A protein surface built mostly from loops, and rich in aromatic rings, prolines and aliphatic side chains, poses an awkward chemical problem: a partner must match an irregular, largely nonpolar shape while accommodating the polar groups scattered across it. The site considered here is such a surface, on an Ig-like domain-containing protein from Mycobacteriales, and the partner is a helical minibinder of 88 residues. All structures and binding effects described are computed estimates that await experimental confirmation.

The target sequence is: MRSLTKLAGAAFVGITAATMSIVGAGTASAVDYPAPVPVDPAAFLQGDVAYFSTGAANCSITPAGVVGCDLPGGEYLTQIPFAPVVYDVAIDVPWFPAHPTFGIGGPRGRAGSTPLGGSLSYGGATCYIGFKGSLNCSSMGHSFTVWTPYMTLS

The starting binder sequence is: MDFMEGMKKLAKEAGMSKEEIEKLERFFEKAVEKTPKSQLEKLGFSLDYMLQMVIAKFIKNGASEEKMKKAYEEFEKLKKEFLEKYSQ

Predicted starting complex, target first:
């Protein structure tokens, strides 16, 4: 799990994120890391739905763990030989993989939502920003990765 | 049952128009044409994407989860049979 962000509401989490930091003895540099820092979902809630944005995606997570993202610039789906462009993605049921929704059901996120800089867990889903700025979401045994201009589904 | 015959049945159940079904069939033809036999996994994913298009239509038309889950189960049988024959 990789993400760097603040730990709002850390009291509820009870676990201080691993810090990269500094420390003391001499200059043993913080282990640079890469593990995403948990964020407090409360900072992302609009009602009972968590909304967040990245440079490539506007996303939501419901209390039931439904994850959806709009991908307004499009992402090439390289798992198909001619790499069609995909403009949205969801994980919505456990019996079906992460998949595009082809615009059905309306927007999956809200442009300009709170930026995701760490690991957000809500409703049993987790989304985080990976080492090279990738967006990684999982829920219900399924996942997707957005690493512009590419994405993968499972 | 032939893969595309079975997929067209599912697409009709989802309420796809004749034009939408023709588009689905052209996608299938392109996926088969563009996928070398050594890349069976990519062909399998292309077939999964076809089901994703059908499921989106089921959702648009208000299909129950049970109906969509049944369609997925039928699709998995069609896919398995097709890929086994394709890989010979």

In the starting model, binder helix 2 lies against Ile80 and Phe82 of the target, helix 3 stretches from that loop to target Phe96, Phe102 and Ile104, and helix 4 covers target Trp95. Each round makes one substitution in the template, meaning the best design so far, and is judged against it.

The first round, Lys42→Ile in helix 3, is likely a wash for predicted binding. Either side chain rests on target Pro81, which suggests that this contact needs no positive charge. Elsewhere, binder Ala31 gains target Phe82, while binder Phe45 and Ala56 lose target Leu77 and Phe102, respectively. The starting design remains the template.

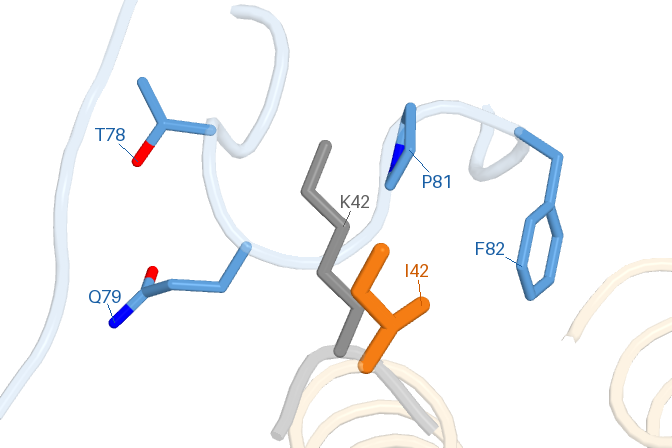
Lys42→Ile beside target Thr78, Gln79, Pro81 and Phe82, with the old side chain in gray, the new one in orange and target residues in blue. The close-ups each come from a single predicted structure, whose polar contacts are dashed; the description keeps to bonds found in a majority of the models.

The thing to know about Ala56→Phe, also in helix 3, is that it weakens the modelled interaction. Alanine touches target Phe102, and the phenyl ring keeps that contact while extending to target Ile104. Binder Lys34 also gains target Pro81. These added contacts do not explain the decline, and the substitution is set aside.

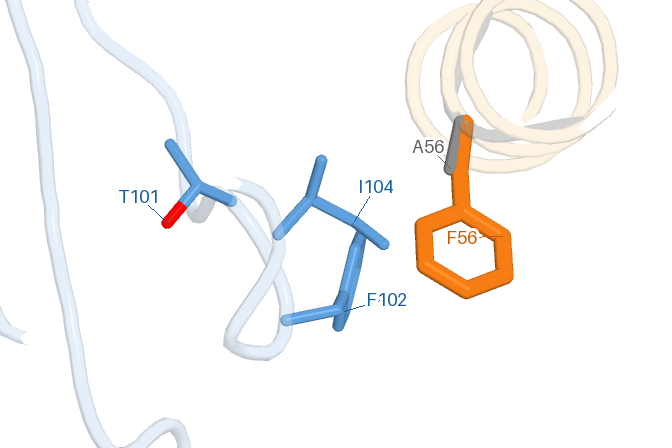
Ala56→Phe with target Thr101, Phe102 and Ile104, the old binder superimposed on the new pose.

In the presence of Met53→Leu, predicted binding appears essentially unaffected. Leucine takes over the contact that this helix 3 position makes with target Phe102, although binder Phe45 loses target Leu77. One nonpolar side chain seems able to stand in for another of similar size, and the template stays as it is.

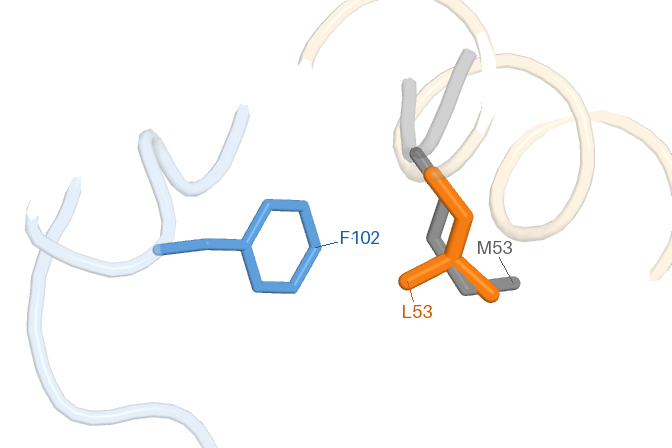
Met53→Leu next to target Phe102.

With Met53→Asp at the same position, interaction with the target is expected to be strongly disfavoured. Aspartate scarcely reaches target Phe102, and binder Lys34 and Ile55 come away from target Phe82 and Phe96, respectively. Since leucine is tolerated, the position probably needs nonpolar bulk: a short, strongly hydrated carboxylate is a poor cover for an aromatic ring.

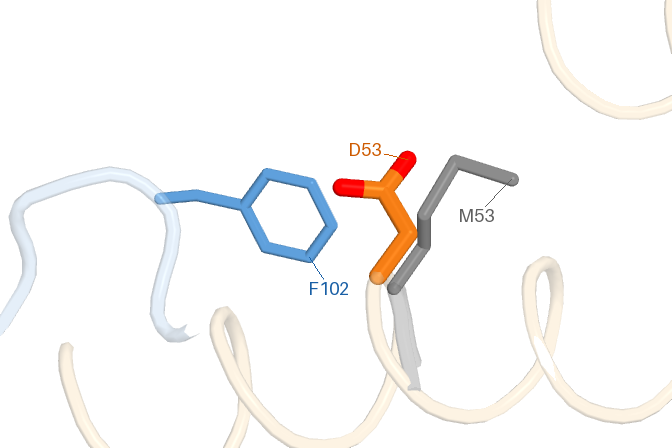
Met53→Asp next to target Phe102.

In silico, the affinity of the Gln52→Leu variant declines relative to the template. From helix 3, glutamine lies against target Phe96, His99 and Phe102, whereas leucine gives up Phe102. The pose shifts, and binder Lys34 loses target Phe82. Glutamine's reach and polar amide may suit this spot beside a histidine better than a branched hydrocarbon does.

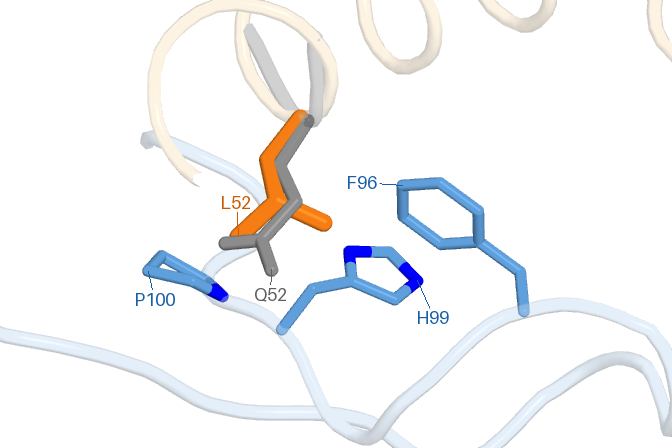
Gln52→Leu with target Phe96, His99 and Pro100, the old binder overlaid on the new pose.

Ala31→Tyr, in helix 2, is predicted to be a major setback. Alanine only grazes target Phe82, while tyrosine engages both Phe82 and Pro84. However, binder Phe27 and Lys30 lose their hold on that same phenylalanine, and contacts along helix 3 rearrange. The large ring plausibly makes its own contacts at the expense of its neighbours.

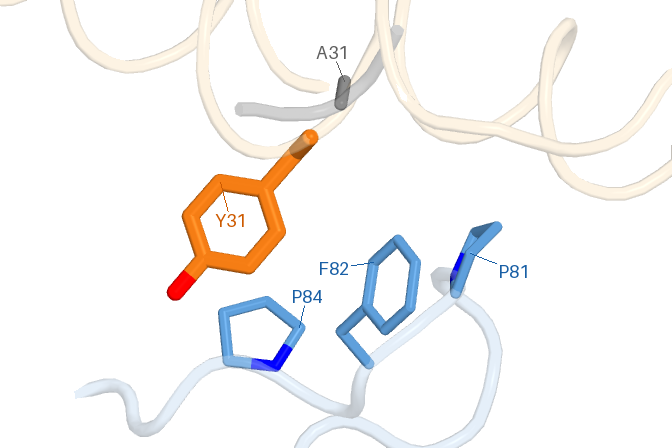
Ala31→Tyr with target Pro81, Phe82 and Pro84, the old binder superimposed on the new pose.

The main point about Lys30→Tyr is that it greatly weakens the predicted interaction. In the template, this helix 2 lysine lies along target Phe82. The variant cannot be placed reliably on the target, so there are no new contacts to interpret and the structural cause remains open.

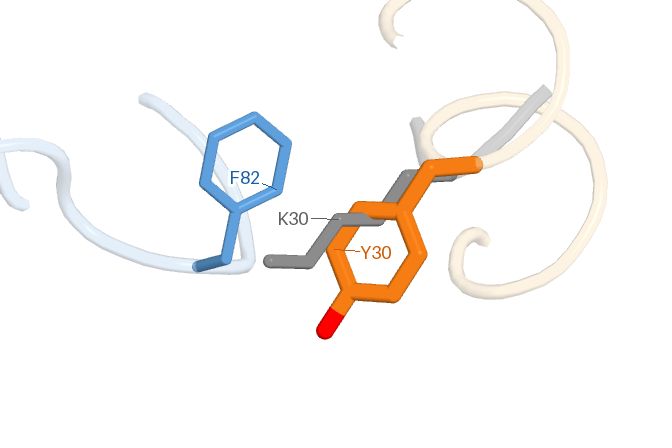
Lys30→Tyr shown with target Phe82.

With Phe27→Met in helix 2, computed binding appears diminished. Phenylalanine spans target Ile80 and Phe82, but methionine keeps only Phe82. Despite gains elsewhere, binder Phe45 loses target Leu77 and Ile80, and binder Lys34 loses target Phe82. A broad, rigid ring may organise this hydrophobic cluster in a way that a flexible chain cannot.

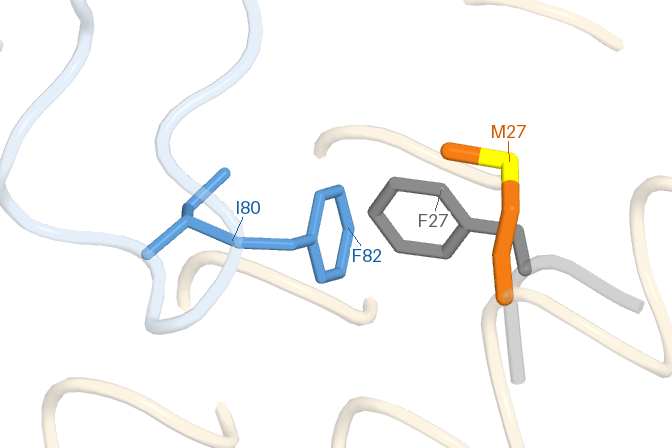
Phe27→Met beside target Ile80 and Phe82.

Under the Phe45→Leu substitution in helix 3, interaction is predicted to be disfavoured. The ring reaches target Leu77, Gln79 and Ile80, as well as Leu153 on a strand, whereas leucine retains only Gln79. Binder Lys34 and Lys42 also separate from target Phe82 and Pro81, respectively. Leucine is hydrophobic too, but apparently too small to bridge this patch.

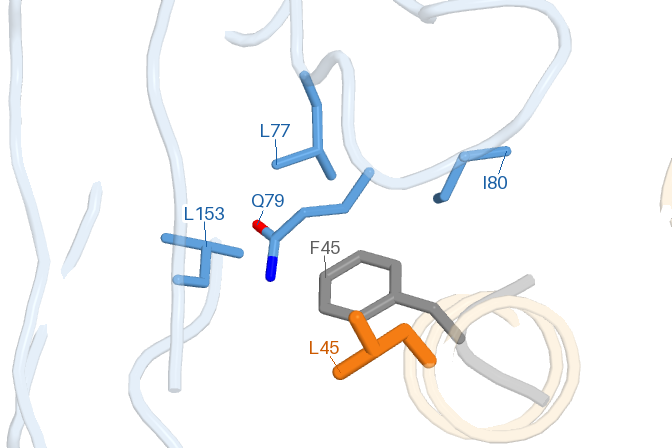
Phe45→Leu among target Leu77, Gln79, Ile80 and Leu153.

The computed affinity of the Ala31→Leu variant falls far below that of the template. Leucine projects from helix 2 onto target Pro81 and Phe82, where alanine hardly makes contact. Other contacts are redistributed, with binder Ile55, Ala56 and Glu65 losing their packing against target Phe96, Phe102 and Trp95, respectively. Because aliphatic and aromatic replacements both fare badly, size is the likely difficulty at position 31.

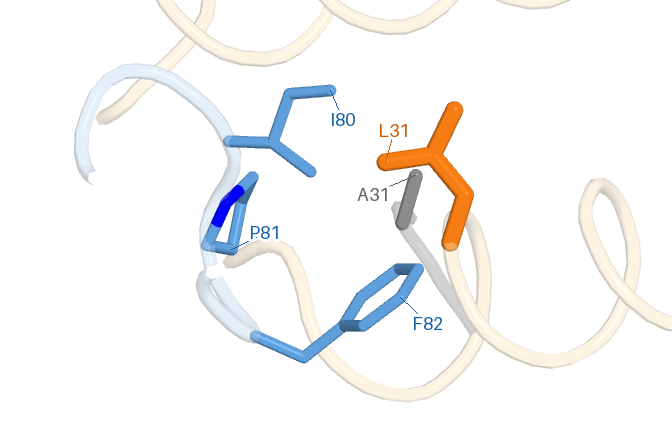
Ala31→Leu beside target Ile80, Pro81 and Phe82.

Lys30→Asp, in helix 2, is likely a setback for modelled binding. Aspartate still touches target Phe82, and binder Tyr49 adds target Pro84 and Val86, so the contacts offer no clear explanation. Taken with the tyrosine result, this may mean that a long, flexible, positively charged chain suits the neighbouring ring better than either a short acid or a bulky aromatic.

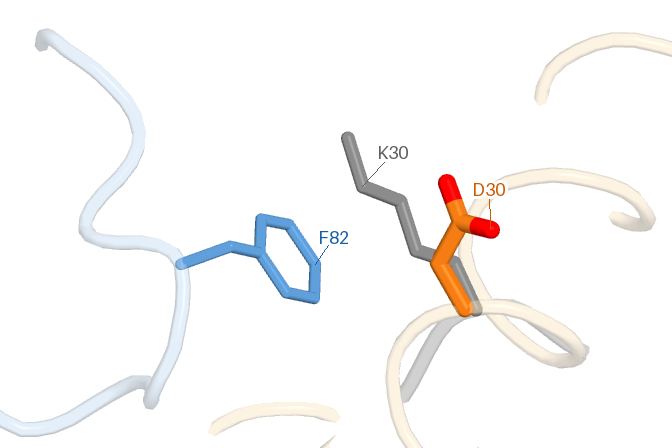
Lys30→Asp shown with target Phe82.

What matters about Phe27→Lys is that it weakens the computed interaction. Lysine loses target Ile80 and only brushes Phe82, and binder Lys34 and Phe45 shed the same contacts as they do with methionine here. The similar behaviour of a charged and an uncharged replacement points to removal of the helix 2 ring as the shared cause.

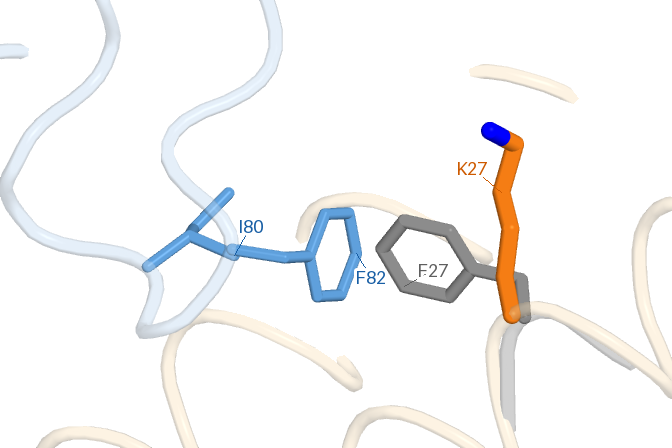
Phe27→Lys beside target Ile80 and Phe82.

In the presence of Leu51→Tyr, in helix 3, predicted binding appears reduced. Both side chains meet target Phe96, while binder Ile55 gains target Trp95 and binder Ala56 loses target Phe102. The larger phenol may disturb how the helix sits, although the contacts do not settle this. The template is still the starting design.

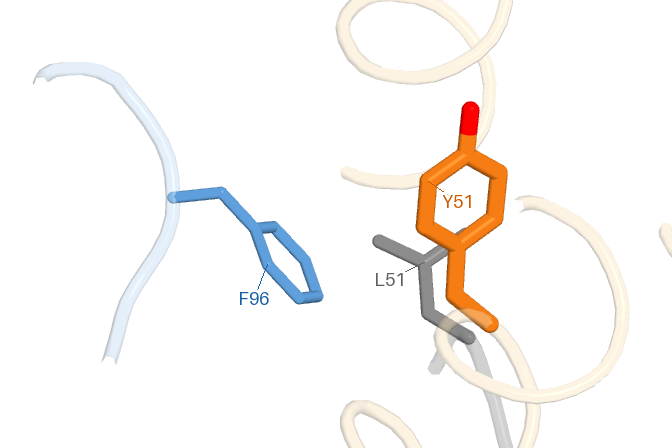
Leu51→Tyr next to target Phe96.

With Glu76→Leu in helix 4, interaction with the target is expected to be favoured, and the variant becomes the template. Neither residue makes a persistent contact with the target. Instead, binder Tyr49 gains target Pro84 and Val86, binder Lys34 gains target Pro81, and binder Phe45 loses target Leu77. The benefit is presumably indirect, perhaps through better packing within the binder or removal of a negative charge. The Tyr49 contacts alone are not a sufficient explanation, since they also appear with Lys30→Asp.

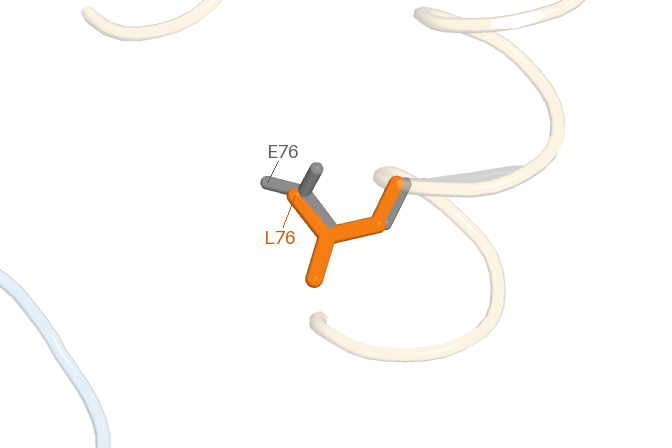
Glu76→Leu, with no target residue near enough to be drawn.

In silico, adding Ile59→Lys in helix 3 improves affinity greatly over the new template. Isoleucine rests against target Ile104, whereas lysine forms a salt bridge with target Asp92 and a hydrogen bond to target His99. The pose shifts, bringing binder Thr35 onto target Pro81 and binder Tyr72 onto target Pro97, while binder Lys34 leaves Pro81. The gain probably arises because lysine is long enough to deliver a complementary charge to polar groups that isoleucine cannot satisfy. Lys59 is carried forward with Leu76.

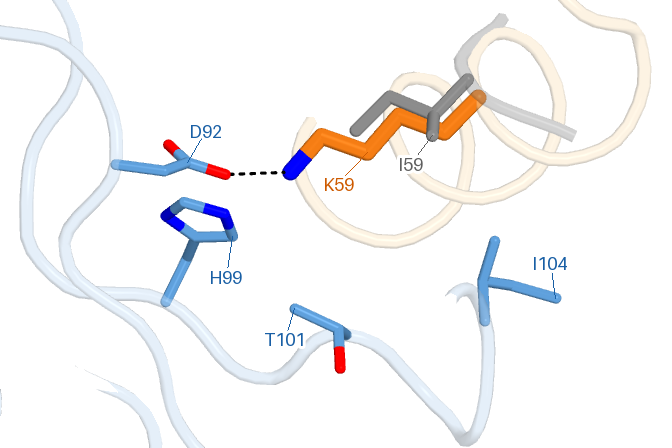
Ile59→Lys among target Asp92, His99, Thr101 and Ile104.

Lys42→Ala, in helix 3, is predicted to make little difference, and the template is retained. Although the pose shifts, alanine touches target Pro81 as lysine does. Together with the earlier isoleucine result, this suggests that atoms close to the backbone suffice for the contact.

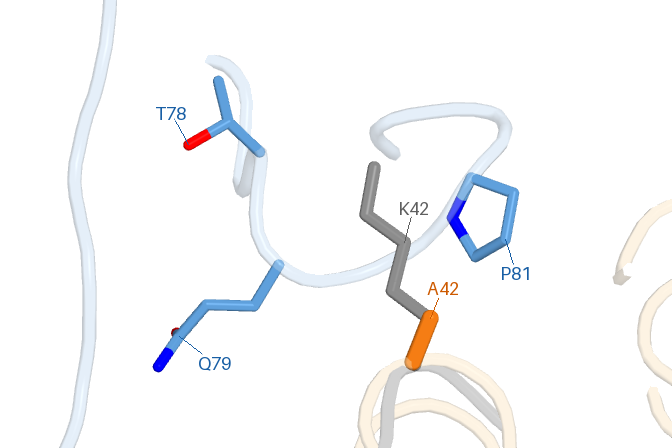
Lys42→Ala beside target Thr78, Gln79 and Pro81.

The best design overall carries Glu76→Leu and Ile59→Lys. It is predicted to bind far better than the starting design, and its interface is modelled with confidence.

Its sequence is: MDFMEGMKKLAKEAGMSKEEIEKLERFFEKAVEKTPKSQLEKLGFSLDYMLQMVIAKFKKNGASEEKMKKAYEEFLKLKKEFLEKYSQ

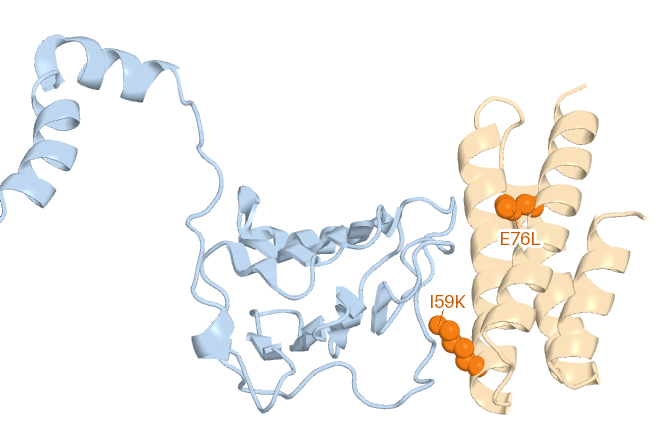
The whole final complex, with the target in pale blue, the binder in pale orange and the side chains from Ile59→Lys and Glu76→Leu as orange spheres.

The predictions favour a binder that covers this target's nonpolar loops and also engages its Asp92 and His99, here through a lysine at position 59. Helix 3 carries much of the interface, with Tyr49 spread across target Leu77, Ile80, Pro84, Val86, Pro100 and Phe102. On helix 4, Glu65, Met68, Lys69 and Tyr72 surround target Trp95, with Glu65 supplying a hydrogen bond, although neither these residues nor Tyr49 is tested by substitution. Among the binder positions that are varied, the models prefer phenylalanine at 27 and 45, which in the final design meet target Phe82 and Gln79, respectively. They also prefer lysine at 30, leucine at 51, glutamine at 52, a medium-sized nonpolar side chain at 53 and, outside the contact surface, leucine over glutamate at 76. Position 42 is permissive.

The changes to avoid, on these predictions, are enlarging binder Ala31 or Ala56, placing an acid at 30 or 53, putting tyrosine at 30 or 51, and removing the rings at 27 or 45. Extra hydrophobic contact is an unreliable guide at this site, where the largest predicted gain comes from exchanging a nonpolar contact for a well-placed salt bridge and hydrogen bond.